User: The target is a bacterial YgiT-type zinc finger domain-containing protein.

Target sequence: MNPDFCEYCNAPLNGSEKLVTVYRRRKGQHFIFEHVPARVCPRCGERYFSAKVVREMDRLMRKRKTRASIVPVPVIALKPAV

Starting minibinder: SREFERLIRRLRRLFRKFVEALSSGSFVSESLLIELIEAFREALKRGVSKEELRRVLKEAFKENGDAFELFEFEFFGDQ

Here is the predicted structure of the unmutated complex.
């Protein structure tokens, strides 16, 4: 059963389904999941994922050969270099 | 140690909250997921053994075995 109201601001969540982009990191590797189904609170932006979606993202990060687009991404440290 | 006890208490509270969300609607907030992962990583960093953490998971999910497997696979992987 989907939650009816946001746990943080109590805004209604029905009709708030959309596809979002999710960043995850596992064992030093970066993953970007696109088109992830979620409910997004219209007031505070809190995102809600089904257990099935959470399980699938975890499975794909652990899978040895996942079909994925590979793009170069700059990784920039904000602290001064020595 | 008192620091380890506080970390374990936090984990128990967060896991109980996660189990309640699963029982009521099958959706979980992203903030709860992030907080669980961070609390687990913090406990490991502070020296709490994986065996103790597994015990906390079993306590939180003792009445819901399928949810227990979901937790172990979806949040902790090979960490």
């Amino acid at each position: 059963m989907n939650p009816d109201f946001c746990e943080y601001c109590n805004a209604p969540l029905n009709g708030s389904e959309k596809l979002v982009t999710v960043y995850r990191r596992r064992k030093g590797q970066h993953f970007i999941f696109e088109h992830v189904p979620a409910r997004v609170c219209p007031r505070c932006g809190e995102r809600y994922f089904s257990a099935k979606v959470v399980r699938e993202m975890d499975r794909l990060m652990r899978k040895r050969k996942t079909r994925a687009s590979i793009v170069p991404v700059p990784v920039i440290a904000l602290k001064p270099a020595v | 140690s008192r620091e380890f006890e506080r970390l374990i208490r936090r984990l128990r509270r967060l896991f109980r909250k996660f189990v309640e969300a699963l029982s009521s609607g099958s959706f979980v907030s992203e903030s709860l997921l992030i907080e669980l992962i961070e609390a687990f990583r913090e406990a490991l960093k502070r020296g709490v053994s994986k065996e103790e953490l597994r015990r906390v998971l079993k306590e939180a999910f003792k009445e819901n075995g399928d949810a227990f497997e979901l937790f172990e696979f979806e949040f902790f992987g090979d960490q």

All structures and binding outcomes here are computer predictions, not measurements.

The first candidate is Leu22Met, where the binder's leucine rests against the target's Ala51. What happens?

Model: Predicted binding is improved, making this the best design so far. From the binder's first helix, Met22 reaches Val54 and Arg55 as well as Ala51. Its longer, flexible side chain probably covers more of that target helix.

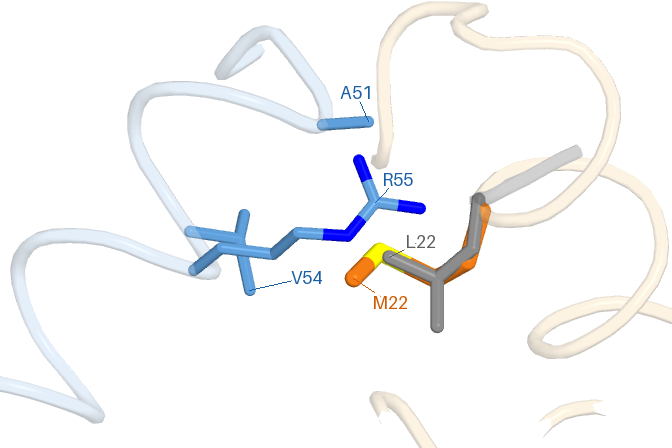
Leu22Met beside the target's Ala51, Val54 and Arg55, with the old side chain gray, the new one orange and target residues blue. The close-ups each come from a single predicted structure, whose polar contacts are dashed; the text goes by what most predictions agree on, which may be fewer bonds.

User: What about Lys17Arg + Val28Gly + Asp78Ser? Lys17 and Asp78 graze the target's Glu7 and Lys27, respectively, and Val28 forms a backbone hydrogen bond with its Phe49.

Model: Predicted binding is greatly reduced, and the binder has no reliable placement. Glycine could loosen the binder strand that pairs with the target, though the other replacements may contribute.

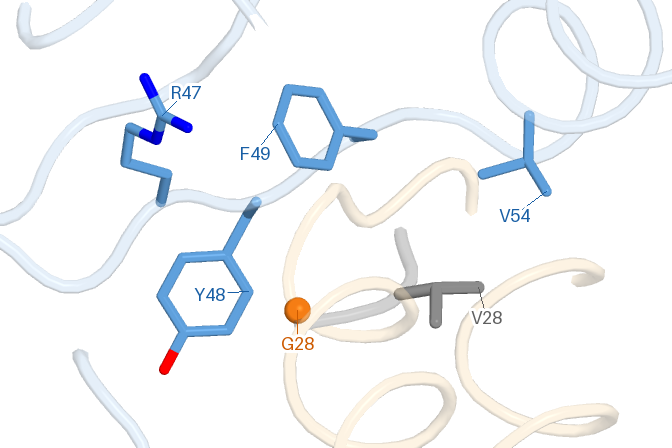
Val28Gly, overlaid on the earlier pose, with the target's Arg47, Tyr48, Phe49 and Val54.

User: And Lys17Ile + Ala21Val + Gly25Leu? Lys17 brushes the target's Glu7, Ala21 has no lasting contact, and Gly25 skims the target's Met1 and Ala51.

Model: This reduces predicted binding. Ile17 and Val21 make no stable contact, Leu25 only grazes the target's Ala51 and Arg55, and the binder's Glu74 loses its salt bridge to Arg26. The loop at position 25 may need glycine's flexibility.

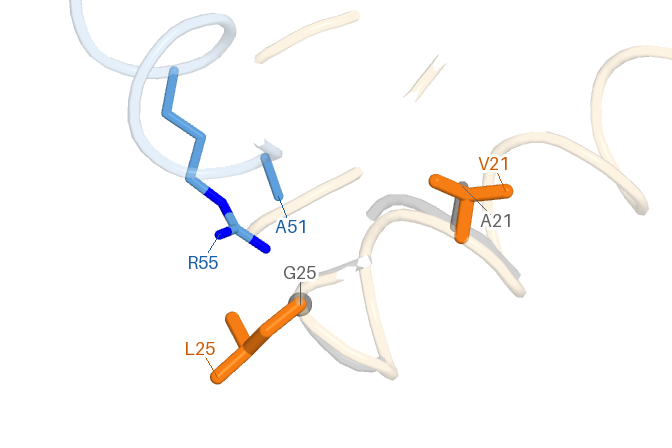
Gly25Leu + Ala21Val near the target's Ala51 and Arg55.

User: Next is Glu30Tyr + Glu74Leu + Gly77Met. Glu30 makes backbone hydrogen bonds to the target's Glu46 and Arg47, packs against Arg47 and Phe49, and forms a salt bridge with Arg47. Glu74 pairs with the target's Arg26, and Gly77 brushes its Lys27.

Model: Predicted binding is sharply reduced, with no dependable pose. Removing acids that face target arginines is a plausible cause, but their effects cannot be separated.

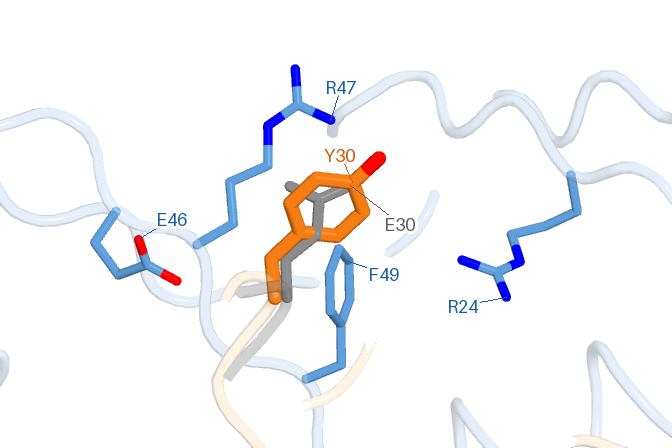
Glu30Tyr with the target's Arg24, Glu46, Arg47 and Phe49.

User: How does Lys17His + Ala21Ser + Gly77Ala fare? Lys17 and Gly77 lightly touch the target's Glu7 and Lys27, while Ala21 has no regular partner.

Model: Predicted binding is essentially unchanged, so the candidate is not kept. His17 still grazes Glu7, Ser21 stays unengaged, and Ala77 packs against the target's Arg26. The binder's Met22 slips off Arg55 and its Glu74 loses the salt bridge, so gains and losses may cancel.

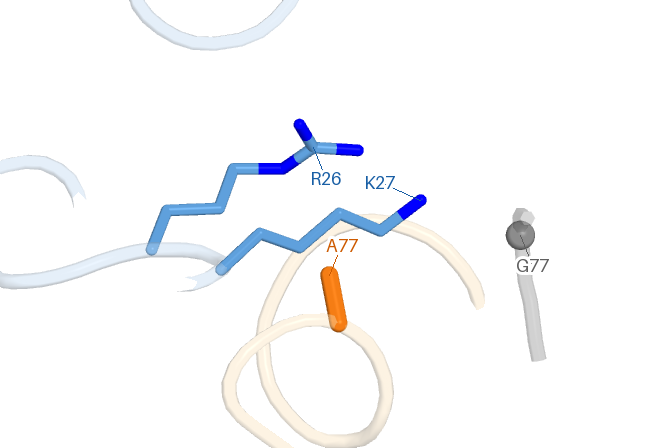
Gly77Ala beside the target's Arg26 and Lys27.

User: What of Ser29Asn + Phe73Tyr + Gly77Trp? Ser29 hydrogen-bonds to the target's Tyr8 and lies against Glu46 and Tyr48. Phe73 leans on the target's Arg26 and Arg62, and Gly77 skims Lys27.

Model: Predicted binding is reduced. Asn29 adds a hydrogen bond to Glu46, but neither Tyr73 nor Trp77 holds a contact, and the binder's Asp66 loses its salt bridge with Arg55. The bulkier residues may unseat the binder's last helix.

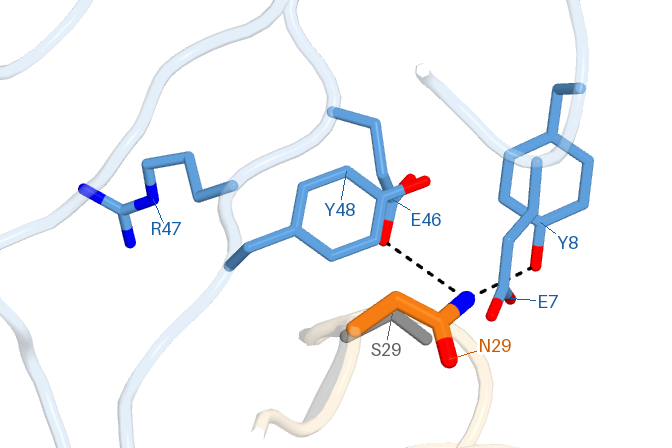
Ser29Asn among the target's Glu7, Tyr8, Glu46, Arg47 and Tyr48.

User: Consider Leu36Ile + Phe73Pro + Glu74Tyr. Leu36 has no lasting target contact, Phe73 rests on the target's Arg26 and Arg62, and Glu74 forms a salt bridge with Arg26.

Model: The result is reduced predicted binding. Ile36 remains unengaged, Pro73 keeps only Arg62, and Tyr74 lies against the target's Asp58 instead. The salt bridges from the binder's positions 66 and 74 disappear. Proline may distort the helix carrying them.

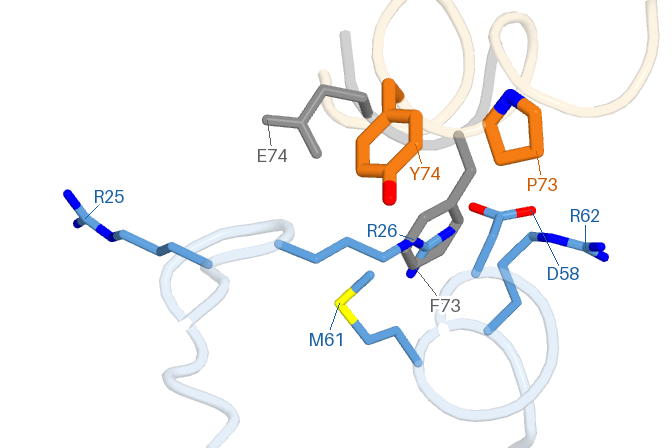
Phe73Pro + Glu74Tyr with the target's Arg25, Arg26, Asp58, Met61 and Arg62.

User: And Ser24Ala + Ala67Leu + Leu70Met? Ser24 brushes the target's Met1, Ala67 has no stable contact, and Leu70 sits against the target's Asp58.

Model: Predicted binding is improved, and this becomes the best design so far. Ala24 still brushes Met1, Leu67 grazes Arg55, and Met70 packs against both Arg55 and Asp58. Longer nonpolar side chains likely cover the target helix better, though no single replacement can be credited.

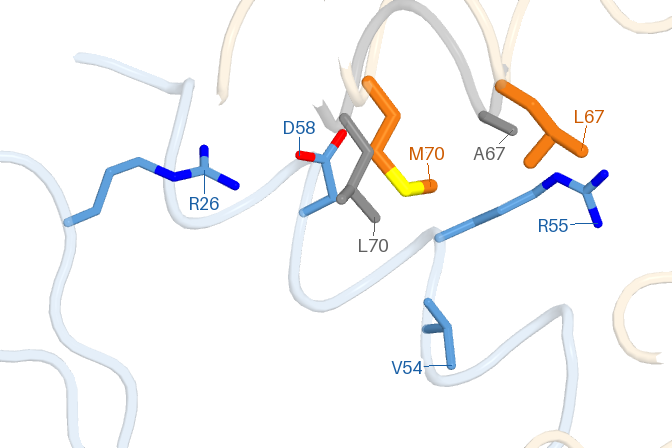
Leu70Met + Ala67Leu near the target's Arg26, Val54, Arg55 and Asp58.

User: What does Glu3Arg + Glu30His + Phe73Pro do? Glu3 has no regular partner. Glu30 holds the target's Glu46, Arg47 and Phe49, with a salt bridge to Arg47, and Phe73 contacts its Arg26 and Arg62.

Model: It greatly reduces predicted binding. Arg3 stays unengaged, and His30 keeps the backbone bonds and packing but loses the salt bridge. Pro73 shifts to the target's Lys27, while the binder's Glu74 and Gly77 lose their bonds to Arg26 and Lys27. Lost charge pairing and a disturbed helix could both matter.

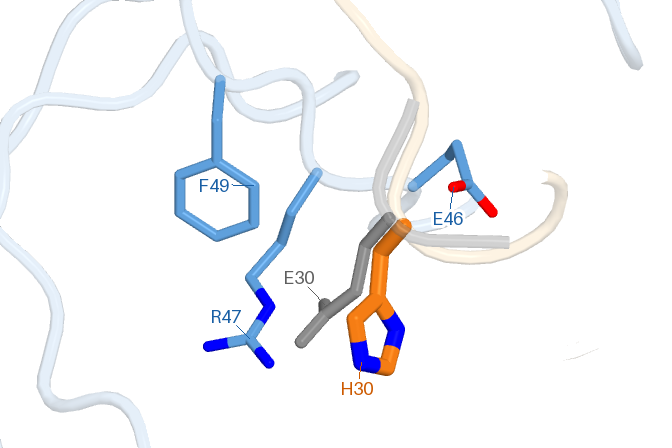
Glu30His beside the target's Glu46, Arg47 and Phe49.

User: How about Ser26Asn + Glu30Gln + Leu33Ala? Ser26 hydrogen-bonds to the backbone of the target's Met1, Glu30 pairs with its Arg47 and packs against Phe49, and Leu33 skims its Arg24.

Model: Predicted binding is reduced, although Asn26 keeps the Met1 bond and adds a backbone bond with Ala51. Gln30 loses the salt bridge and the Phe49 packing, and Ala33 makes no lasting contact. Glutamine resembles glutamate in shape, which suggests the charge matters.

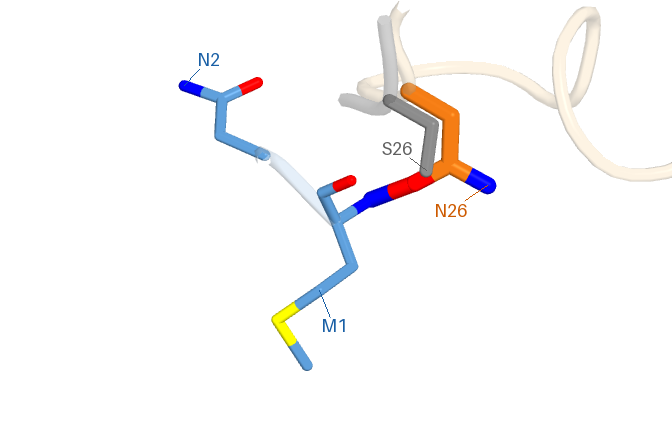
Ser26Asn near the target's Met1 and Asn2.

User: Next comes Ala24Leu + Leu67Val + Glu74Arg. Ala24 and Leu67 lightly touch the target's Met1 and Arg55, and Glu74 forms a salt bridge with its Arg26.

Model: Here predicted binding is reduced. Leu24 loses touch with Met1, Val67 still grazes Arg55, and Arg74 brings a positive charge close to the target's Arg26. Repulsion is a likely contributor.

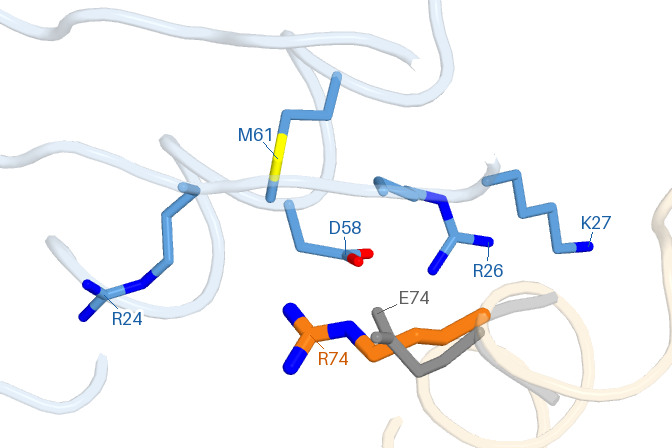
Glu74Arg with the target's Arg24, Arg26, Lys27, Asp58 and Met61.

User: And Met22Ile + Gly25Asp + Gly77Pro? Met22 covers the target's Ala51, Val54 and Arg55. Gly25 and Gly77 make backbone hydrogen bonds to its Asn2 and Lys27.

Model: Predicted binding is reduced, despite a new salt bridge from the binder's Lys17 to Glu7. Ile22 reaches only Ala51, Asp25 merely brushes that residue, and Pro77 packs against Lys27. Both glycines' hydrogen bonds are gone. Shorter reach and stiffer loops may share the blame.

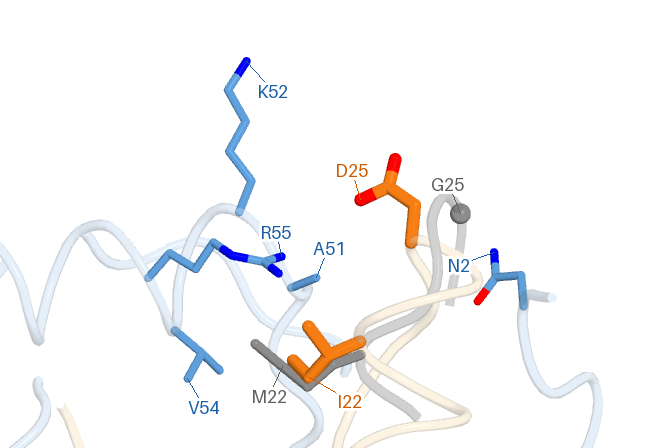
Met22Ile + Gly25Asp near the target's Asn2, Ala51, Lys52, Val54 and Arg55.

User: What happens with Ser26Met + Ala39Ser + Ala60Val? Ser26 bonds to the backbone of the target's Met1, and neither alanine has a stable target contact.

Model: Improved predicted binding makes this the best design so far. Met26 trades the Met1 bond for a backbone bond with Ala51, while Ser39 and Val60 remain unengaged. The binder's Lys17 gains a salt bridge with Glu7, but Phe73 leaves Arg62 and Glu74 loses its bridge to Arg26. These contacts do not clearly explain the gain.

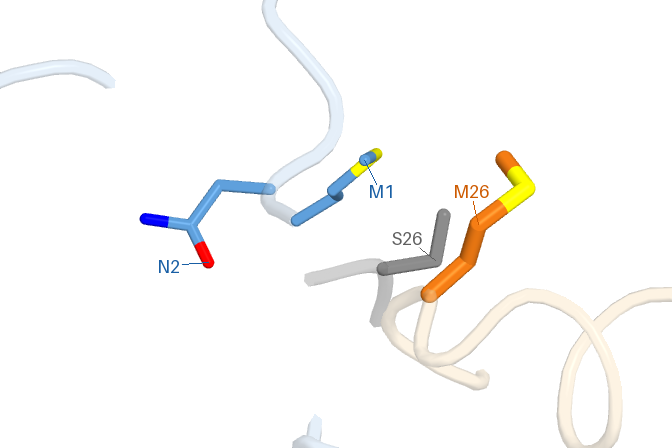
Ser26Met near the target's Met1 and Asn2.

User: What about Phe76Asp alone? The binder's Phe76 has no lasting contact with the target.

Model: Predicted binding is reduced. Asp76 makes no stable contact either, so the interface offers no explanation. The phenylalanine may support the binder's own fold from its last helix.

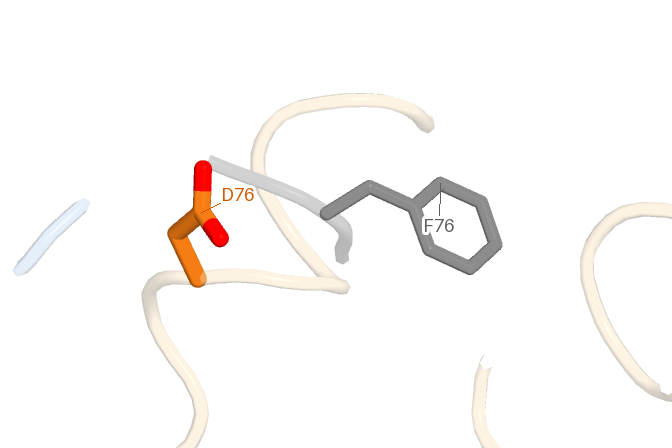
Phe76Asp, with no target residue close enough to be drawn.

User: And Met22Trp + Phe27Trp + Ser29Tyr? Met22 covers the target's Ala51, Val54 and Arg55. Phe27 nestles among its Asn2, Arg39, Tyr48, Phe49 and Ser50, and Ser29 lies against Glu46 and Tyr48.

Model: Predicted binding is greatly reduced. Trp22 keeps the same partners, Trp27 exchanges Asn2 for Ala38, and Tyr29 adds Glu7 and Tyr8, while the binder's Lys17 loses its salt bridge. The large rings touch plenty of the target but may crowd the strand pairing.

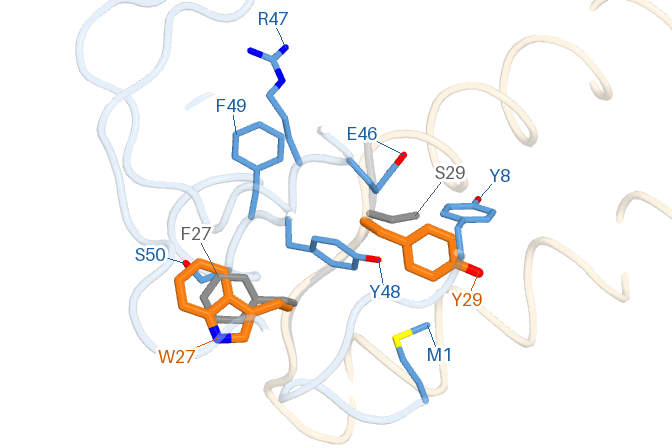
Phe27Trp + Ser29Tyr with the target's Met1, Tyr8 and Glu46 through Ser50.

User: How does Met22Leu fare? Met22 packs against the target's Ala51, Val54 and Arg55.

Model: Predicted binding is sharply reduced. Leu22 touches only Ala51, and although the binder's Phe73 regains Arg62 and its Glu74 regains Arg26, neither compensates. This lone replacement mirrors the first candidate, supporting the idea that methionine's reach matters.

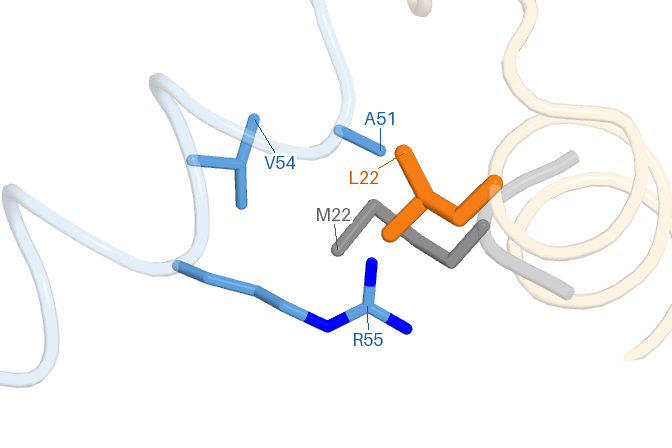
Met22Leu beside the target's Ala51, Val54 and Arg55.

User: Which design is best overall, and what does this target want?

Model: The best carries Leu22Met + Ser24Ala + Ser26Met + Ala39Ser + Ala60Val + Ala67Leu + Leu70Met. Its predicted binding is greatly improved over the start, and its interface is modelled with confidence.

Final sequence: SREFERLIRRLRRLFRKFVEAMSAGMFVSESLLIELIESFREALKRGVSKEELRRVLKEVFKENGDLFEMFEFEFFGDQ

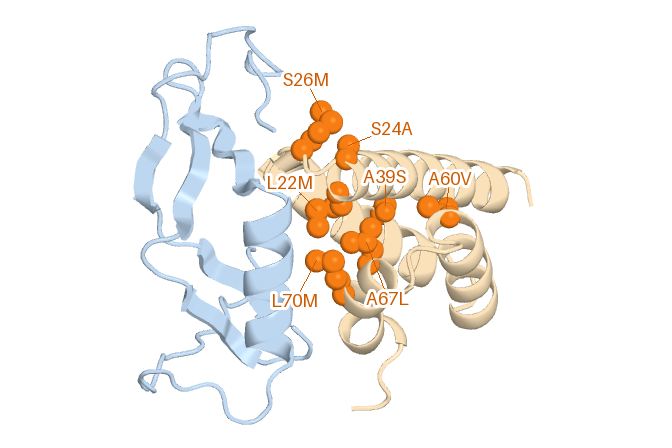
The whole final complex, with the target pale blue, the binder pale orange and side chains that differ from the start as orange spheres.

The predictions favor a short binder strand paired with the target's Glu46 to Ser50. It carries Phe27 against Arg39 and Tyr48, Val28 backbone-bonded to Phe49, and a small Ser29. Just beyond it, Glu30 supplies a negative charge for the target's Arg47, and Ser31 hydrogen-bonds to Glu46.

Against the target helix spanning Ala51 to Asp58, they favor long, flexible, nonpolar side chains. The evidence is clearest for the binder's Met22 and less direct for Met70. At the edges, the binder's Lys17 and Asp66 pair with the target's Glu7 and Arg55.

They disfavor leucine at binder position 22 and aspartate at 76. Candidates with several replacements also caution against removing the acid at 30, bulky rings at 27 and 29, glycine at 28, larger residues at 25, proline at 73 and a positive charge at 74.